# Reshaping a nanobody against a ParE-like toxin domain

The starting design was a nanobody (VHH) seated across the N-terminal strand and neighboring helices of its target, a bacterial ParE-like toxin domain-containing protein. All structures and outcomes here are computed, and experiments might show something different.

Target sequence: MKIRQINFLPKFHKNWDALPKEAQIKARKTIEFFRADPFHPSLRLHPLRGNLRKYWSISVDRKCRIILRIEGDIANFYSIGSHAIYEKM

Starting nanobody, numbered sequentially rather than by an antibody scheme: QVQLVESGGGLVQPGGSLRLSCAASGFDFSKHNMYWVRQPPGKGLEWVSGIVAPIDLTIYADSVEGRFTIIRDNDKKMVYLQMTSLKTEDTAVYYCAKGRNGQRMVEFDYEGQGTQVTVSS

Co-folded model of the target and the binder:
Amino acid sequence: MKIRQINFLPKFHKNWDALPKEAQIKARKTIEFFRADPFHPSLRLHPLRGNLRKYWSISVDRKCRIILRIEGDIANFYSIGSHAIYEKM
Amino acid sequence: QVQLVESGGGLVQPGGSLRLSCAASGFDFSKHNMYWVRQPPGKGLEWVSGIVAPIDLTIYADSVEGRFTIIRDNDKKMVYLQMTSLKTEDTAVYYCAKGRNGQRMVEFDYEGQGTQVTVSS
Repeated sequence: MKIRQINFLPKFHKNWDALPKEAQIKARKTIEFFRADPFHPSLRLHPLRGNLRKYWSISVDRKCRIILRIEGDIANFYSIGSHAIYEKM
Repeated sequence: QVQLVESGGGLVQPGGSLRLSCAASGFDFSKHNMYWVRQPPGKGLEWVSGIVAPIDLTIYADSVEGRFTIIRDNDKKMVYLQMTSLKTEDTAVYYCAKGRNGQRMVEFDYEGQGTQVTVSS
């Protein structure tokens, strides 16, 4: 499956501006992998539970994640950051 | 007032190179997706390339991938299109476009006069 378009939502923009530069570099690579193959094993794509069960997560690294939804061939990226982003959603 | 001013077009031979420029003003430049679109002679507009905020993810039409590079300079509020290995089918008026506030599909508006690129022997 190929993702045709990624939309970055307002909270993602705010989270992005707050990331260190090295985290931004890693996240760009992760997003490129996701676009080419959202099921690439390194992404560890998985659904969230509970009140977030409509959302999915991919890993940038051990400390950084992206929260998203996929609708057909379009992905919506809601937030990026540490585990704390789950609590503020 | 949103303003987009394209420049850098010209006449080149097949295999040649050009760099198009787009000067942008009147909006929060770094927060918007930016695109290049083109209108070949006697045809409608076709999408060429985009750069997607905030990560500046670059995307390309299949017909130009590997030959064209989109570049954004947020400090100067400029978008560029570096074109190489030009073909006669690249002949068109090229427009810079600003992404709309939509959350889905590529949506854009163009405002400038465009810049003519002619690829001819």

The binder's CDR2 loop did most of the packing. V52 lay on target F8, P54 on target F8, F12, H13 and W16, and L57 on target I6, E32 and R35. Binder I55 met target F8, F12, W16 and I31. Backbone hydrogen bonds joined binder I55, T58 and Q103 to target R28, R35 and N7, respectively, and binder K31 formed a salt bridge with target D17. Each variant was built on the best design so far, the incumbent, and compared with it.

## Variant 1: P54F and R104F

Together, P54F and R104F were far inferior to the start by the score. P54 had rested in the target's aromatic patch, while R104 had only grazed target Q5 and N7. The variant could not be placed reliably, and neither change could be blamed separately.

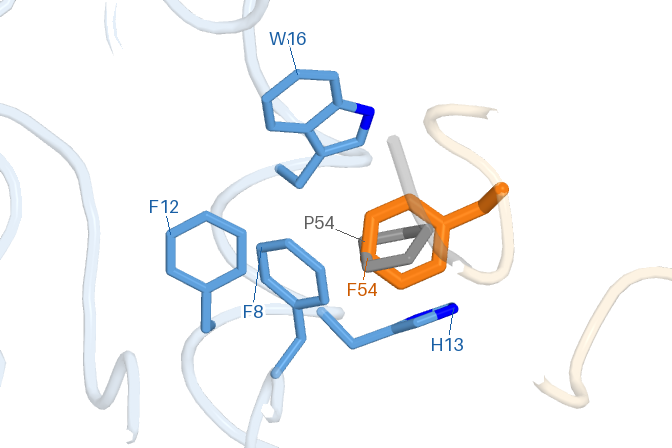
P54F is shown with target F8, F12, H13 and W16, with the old side chain gray, the new one orange and target residues blue. These views use one predicted model apiece and draw its polar contacts as dashes; only those that persist from model to model count as bonds in the text.

## Variant 2: I59F

I59F was predicted to stabilize the complex and was carried forward. Isoleucine had hardly reached target R35, whereas phenylalanine lay against R4, Q5, I6 and R35, its broad ring plausibly filling space between strand and helix. Binder D62 and E65 gained salt bridges to target R4 and K2, respectively, and M105 gained a backbone hydrogen bond to target N7. Binder I55 lost its packing on target F12.

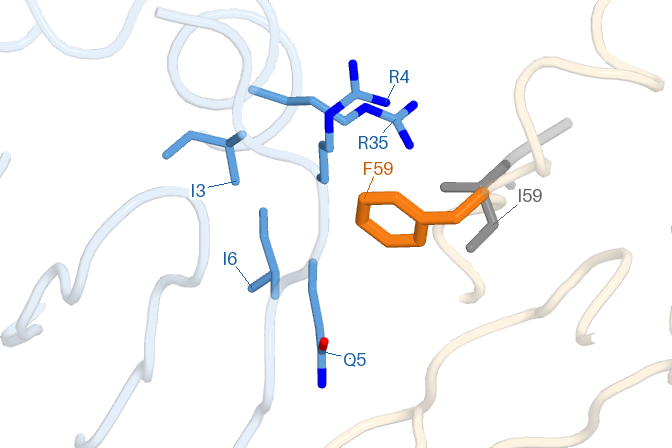
I59F is shown beside target I3, R4, Q5, I6 and R35.

## Variant 3: P54F and E107D

With P54F and E107D, the modelled interaction got much weaker. E107 had made no lasting target contact, so suspicion fell on replacing the well-packed proline, but there was no dependable pose to confirm it.

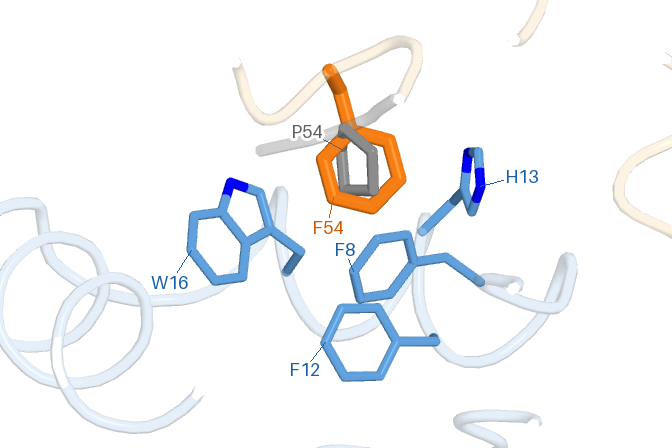
P54F appears with target F8, F12, H13 and W16.

## Variant 4: P54F

P54F alone was computed to be strongly unfavorable. Proline's fit against target F8, F12, H13 and W16 gave way to an uncertain placement. In this background, offering an aromatic ring to an aromatic patch was enough by itself to upset the model.

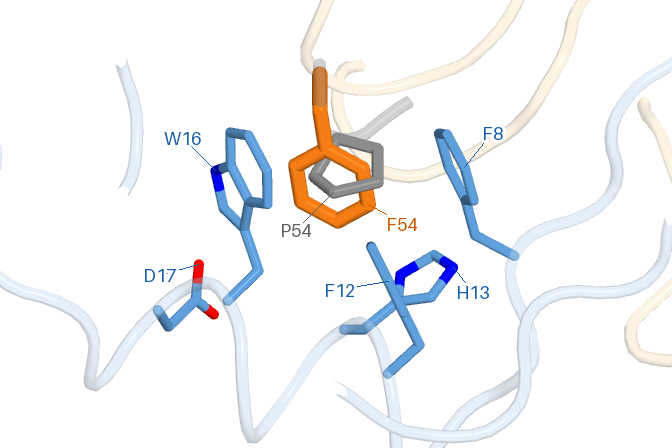
P54F is drawn among target F8, F12, H13, W16 and D17.

## Variant 5: I55Y and F59V

The variant carrying I55Y and F59V was predicted to bind far more weakly. No trustworthy pose emerged. Tyrosine may have crowded the site formed by target F8, W16 and I31, and valine probably lacked the ring's reach toward target R4, Q5, I6 and R35, but the effects were not separated.

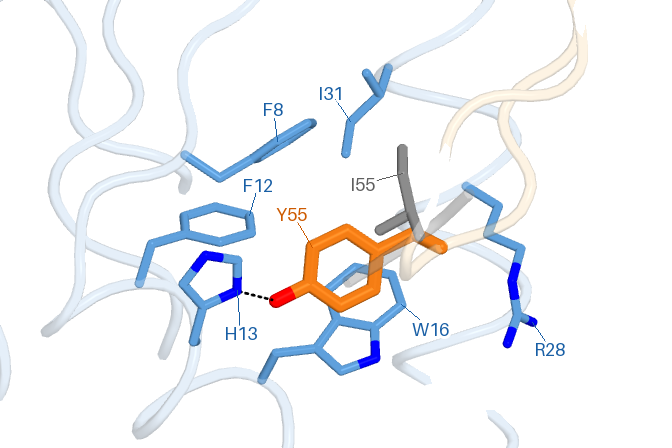
I55Y is shown with target F8, F12, H13, W16, R28 and I31.

## Variant 6: P54V

P54V was predicted to destabilize the complex severely. Although valine is compact and hydrophobic, it gave no convincing arrangement on the aromatic patch that proline had occupied. Proline also restricts the backbone, and this incumbent may have relied on that to shape CDR2.

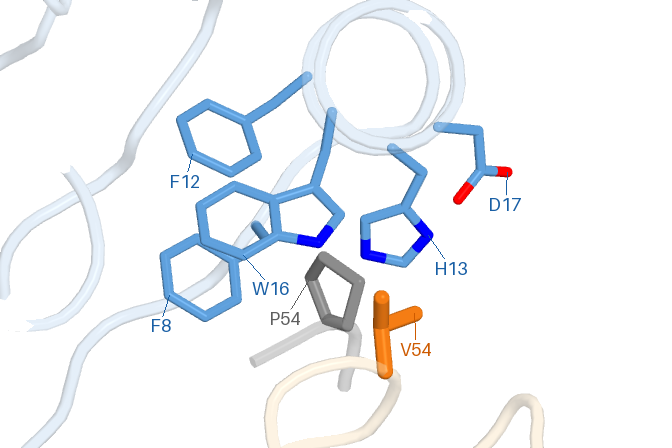
P54V appears beside target F8, F12, H13, W16 and D17.

## Variant 7: P54F and G102K

P54F combined with G102K was superior by the score and became the incumbent. F54 kept proline's partners, target F8, F12, H13 and W16, and added a backbone hydrogen bond to W16. In CDR3, G102 had only brushed target L9 and P10, while K102 lay against target H13 and made a backbone hydrogen bond with it.

Binder Q103 and M105 now paired backbone to backbone with target F8 and I6, respectively, much as adjacent strands do, and M105 also hydrogen-bonded to target Q5. In exchange, binder K31 lost its salt bridge to target D17, I55 its packing on target I31, and T58 its bond to target R35. Since only G102K distinguished this design from variant 4, lysine evidently made F54 acceptable, perhaps by reseating CDR3. G102K was never tested alone.

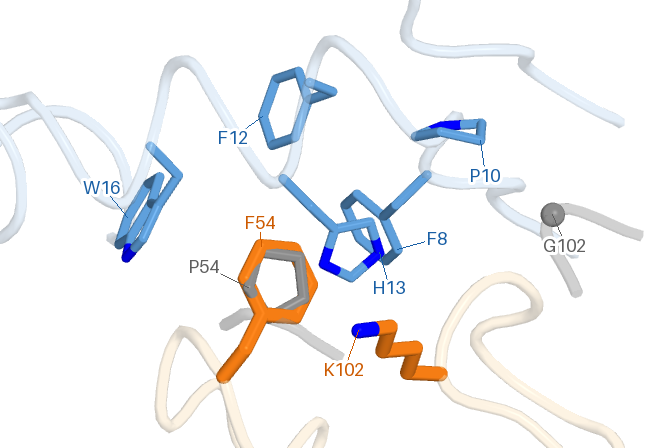
P54F and G102K are shown with target F8, P10, F12, H13 and W16.

## Variant 8: R104F

R104F made the modelled interaction much weaker. Arginine had merely skimmed target Q5, I6 and N7, and the variant had no reliable pose, so the contacts did not explain a loss this large.

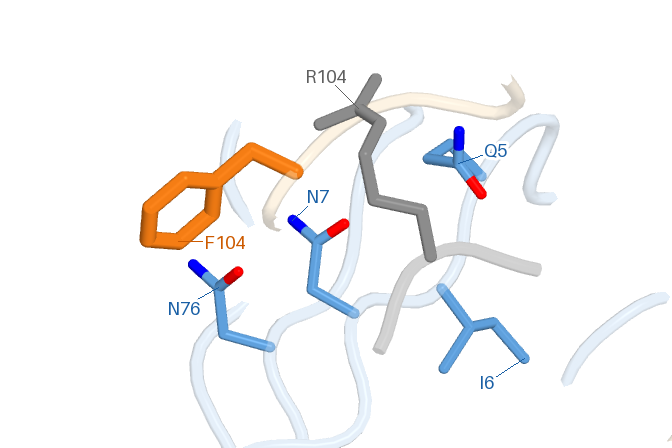
R104F, overlaid on the earlier pose, is shown with target Q5, I6, N7 and N76.

## Variant 9: I55D

I55D was computed to be highly unfavorable. Isoleucine had leaned on target F8 and W16 and made a backbone hydrogen bond to target R28. The aspartate variant could not be placed with confidence, consistent with a short, charged side chain fitting poorly against those rings.

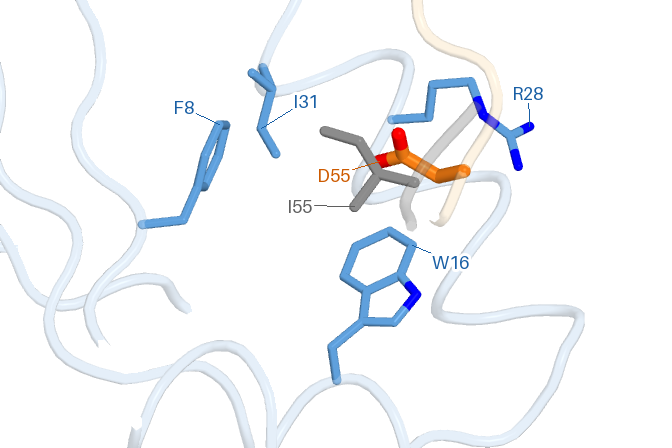
I55D, overlaid on the earlier pose, appears with target F8, W16, R28 and I31.

## Variant 10: D56Y and M105L

D56Y with M105L was far inferior by the score. D56 had made a backbone hydrogen bond to target R28, and M105 had stretched across target Q5, I6 and R35. Tyrosine removed a negative charge and leucine put a branch in place of a flexible chain. Without a credible pose, either could have been responsible.

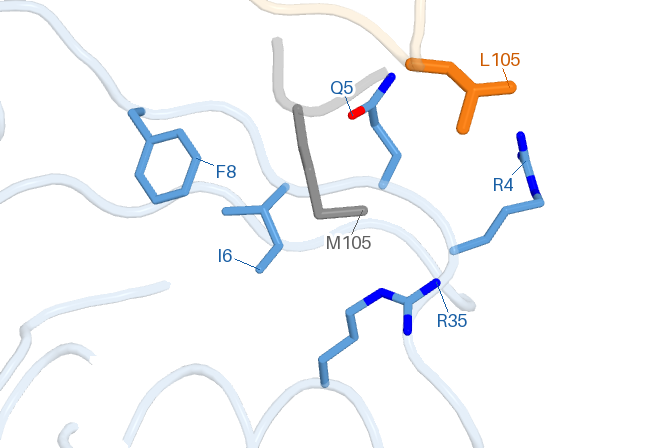
M105L, overlaid on the earlier pose, is drawn with target R4, Q5, I6, F8 and R35.

## Variant 11: I55V

I55V was predicted to bind much more weakly. Valine keeps isoleucine's branching and is just one carbon smaller, yet the binding mode became uncertain. Packing against target F8 and W16 apparently needed isoleucine's full length.

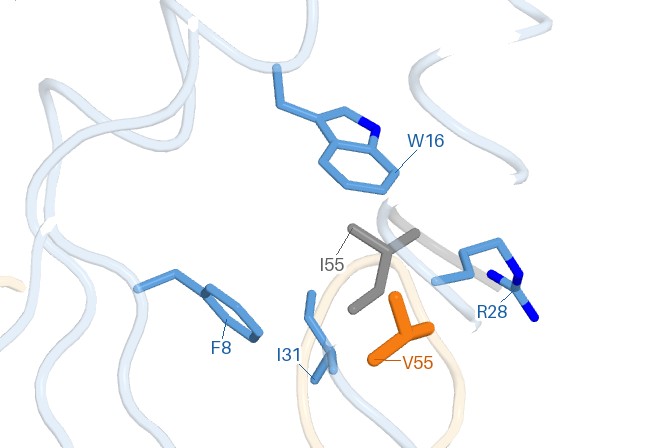
I55V is shown beside target F8, W16, R28 and I31.

## Variant 12: I55E and K102A

I55E and K102A together were predicted to destabilize the complex greatly. No settled pose was found. Glutamate put a charge where isoleucine had met target F8 and W16, and alanine removed the chain that had lain on target H13, so both were plausible liabilities.

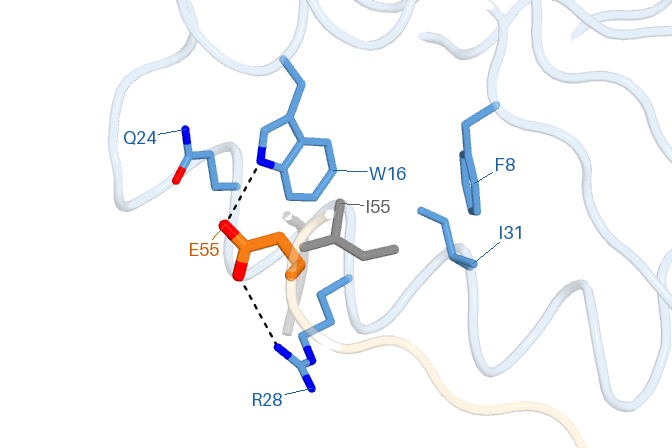
I55E appears with target F8, W16, Q24, R28 and I31.

## Variant 13: I55W

With I55W, the modelled interaction weakened sharply. The variant had no well-defined placement, and the indole was probably too bulky for the space isoleucine had filled beside target F8 and W16.

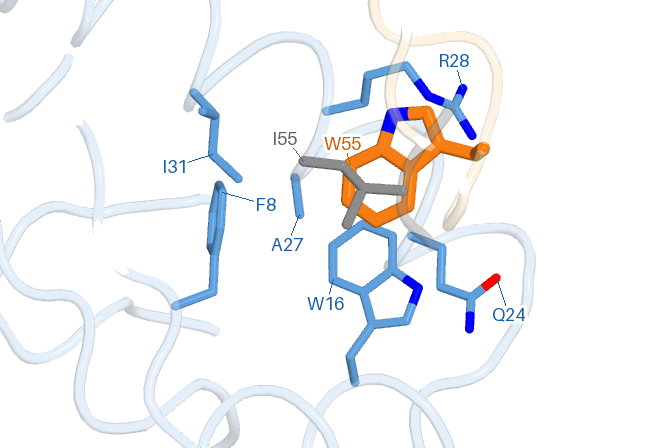
I55W, overlaid on the earlier pose, is shown with target F8, W16, Q24, A27, R28 and I31.

## Variant 14: I55L

By the score, I55L was far inferior to the incumbent. Leucine kept the contact with target W16 and the backbone bond to R28, but left F8 to rest on R28 and I31 as the pose shifted. Binder Y35 gained a hydrogen bond to target Q5, while W47 and L57 settled on target R4 and F8, respectively. However, F54 lost its bond to target W16, and K102 lost its hold on target H13. Simply moving a side-chain branch seemed to disturb both loops.

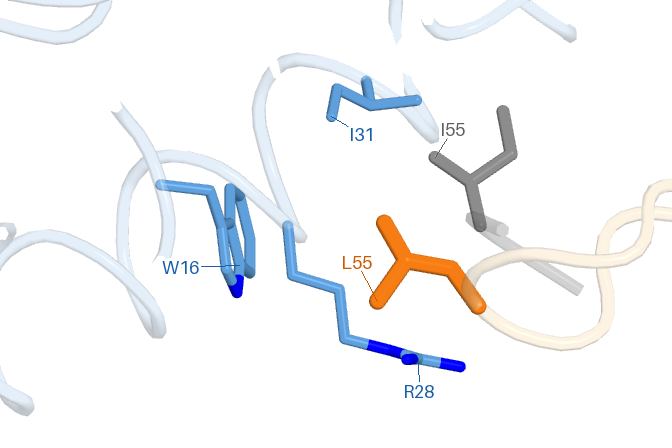
I55L is shown with target W16, R28 and I31, with the old binder overlaid on the new pose.

## Variant 15: Q103S

Q103S was computed to be very unfavorable. Glutamine had covered target P10 while its backbone paired with target F8, whereas serine only grazed target N7 and L9. The binder moved, losing the bond from K102 to target H13 and the packing of M105 on target R35. Glutamine's side chain may have helped hold the backbone in register.

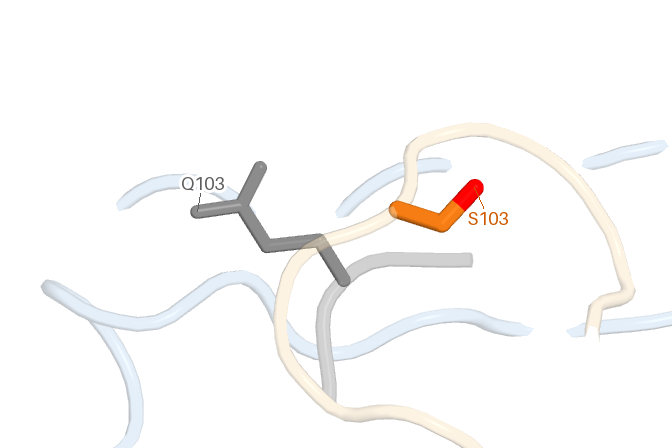
Q103S is shown with the old binder overlaid on the new pose and no target residue near enough to draw.

## Variant 16: M105T

M105T was predicted to bind far more weakly. Methionine had spanned target Q5, I6 and R35 while pairing with the backbone of I6, and no secure pose survived its replacement. Short, polar threonine probably could not cover the same surface.

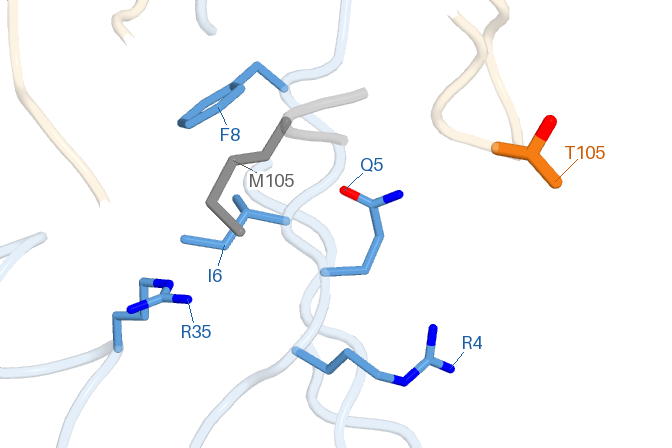
M105T, overlaid on the earlier pose, appears with target R4, Q5, I6, F8 and R35.

## Variant 17: Q103Y and M105T

Combining Q103Y with M105T left the modelled interaction much weaker than the incumbent's. Y103 lay on target L9, P10 and H13, and T105 hydrogen-bonded to target Q5 and N7, but the backbone pairing with target F8 and I6 was gone. Binder I55 regained target I31, and L57 and T58 regained target R35, while F54 lost its bond to target W16 and K102 left target H13. The new contacts apparently could not replace the strand pairing and helix anchors.

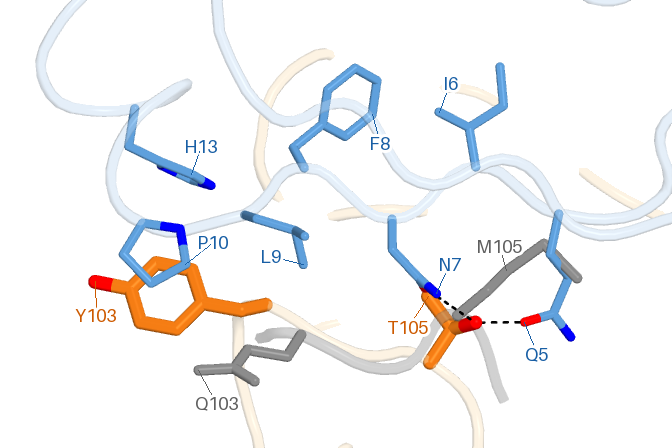
M105T and Q103Y are shown with target Q5 through P10 and H13, with the old binder overlaid on the new pose.

## Variant 18: V106I and E107D

The variant with V106I and E107D was predicted to bind more tightly, and both changes were kept. I106 made the same backbone hydrogen bond to target Q5 as valine had, and D107, like glutamate, had no persistent target contact. The contacts did not explain the gain or assign it to either change.

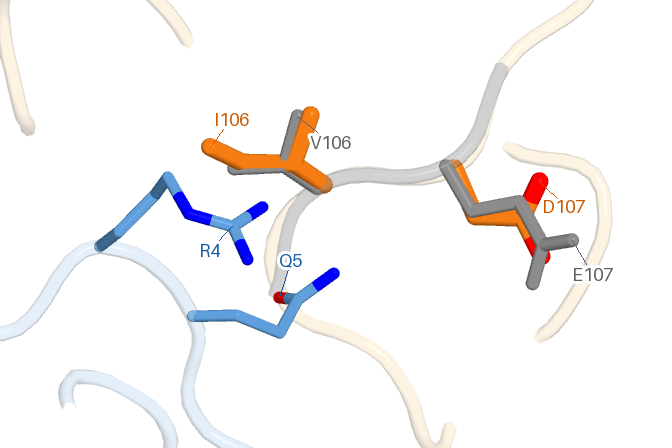
V106I and E107D are drawn with target R4 and Q5.

## Variant 19: M105T and I106N

M105T with I106N was computed to be strongly unfavorable. Methionine's packing on target Q5, I6 and R35 and the backbone bond from I106 to target Q5 gave way to an unresolved pose. M105T had already been costly alone, so asparagine's own effect remained unknown.

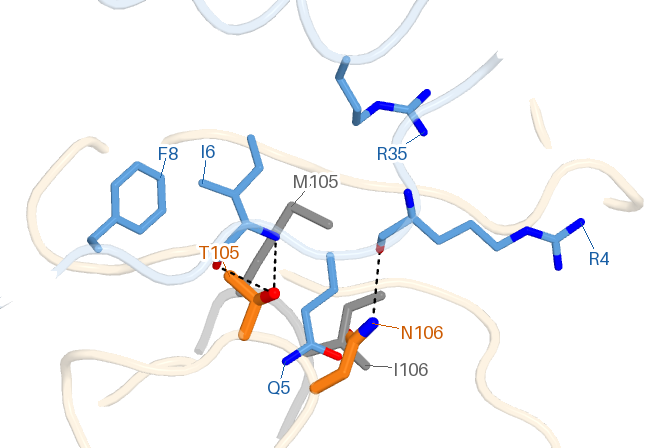
M105T and I106N appear with target R4, Q5, I6, F8 and R35.

## What this target wants from a binder

The best design was variant 18, which carried P54F, I59F, G102K, V106I and E107D and was far superior to the start by the score. Its interface was predicted with confidence.

Final sequence: QVQLVESGGGLVQPGGSLRLSCAASGFDFSKHNMYWVRQPPGKGLEWVSGIVAFIDLTFYADSVEGRFTIIRDNDKKMVYLQMTSLKTEDTAVYYCAKGRNKQRMIDFDYEGQGTQVTVSS

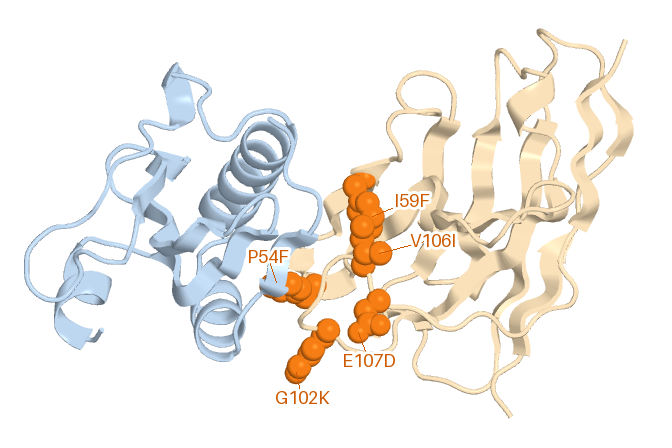
The whole final complex is shown with the target pale blue, the binder pale orange and the side chains that differ from the start as orange spheres.

The predictions favored closely fitted hydrophobic side chains on the target's aromatic patch of F8, F12, H13 and W16, supplied by binder V52, F54 and I55. At position 55, shape appeared to matter as much as hydrophobicity, since valine, leucine, tryptophan and aspartate each fell far short of isoleucine. Phenylalanine at 54 was favored only alongside K102, which lay on target H13. With glycine at 102, proline was preferred to both phenylalanine and valine.

Along the target's strand, the predictions favored backbone pairing from binder Q103 and M105, with their long, flexible side chains covering target P10 and the surface of Q5, I6 and R35, respectively. At the rim, they preferred an aromatic ring at binder position 59, which ended up against target R35. Nearby, binder L57 covered target I31 and E32, and acidic D62 and E65 paired with target K2. Binder I106 and D107 were favored as a pair, for no visible reason.

The predictions argued against charging or reshaping binder position 55, shortening 103 or 105, and replacing R104 with phenylalanine despite its light contact. They also disfavored the variants that gained contacts elsewhere while giving up the hydrogen bonds to target H13 and W16.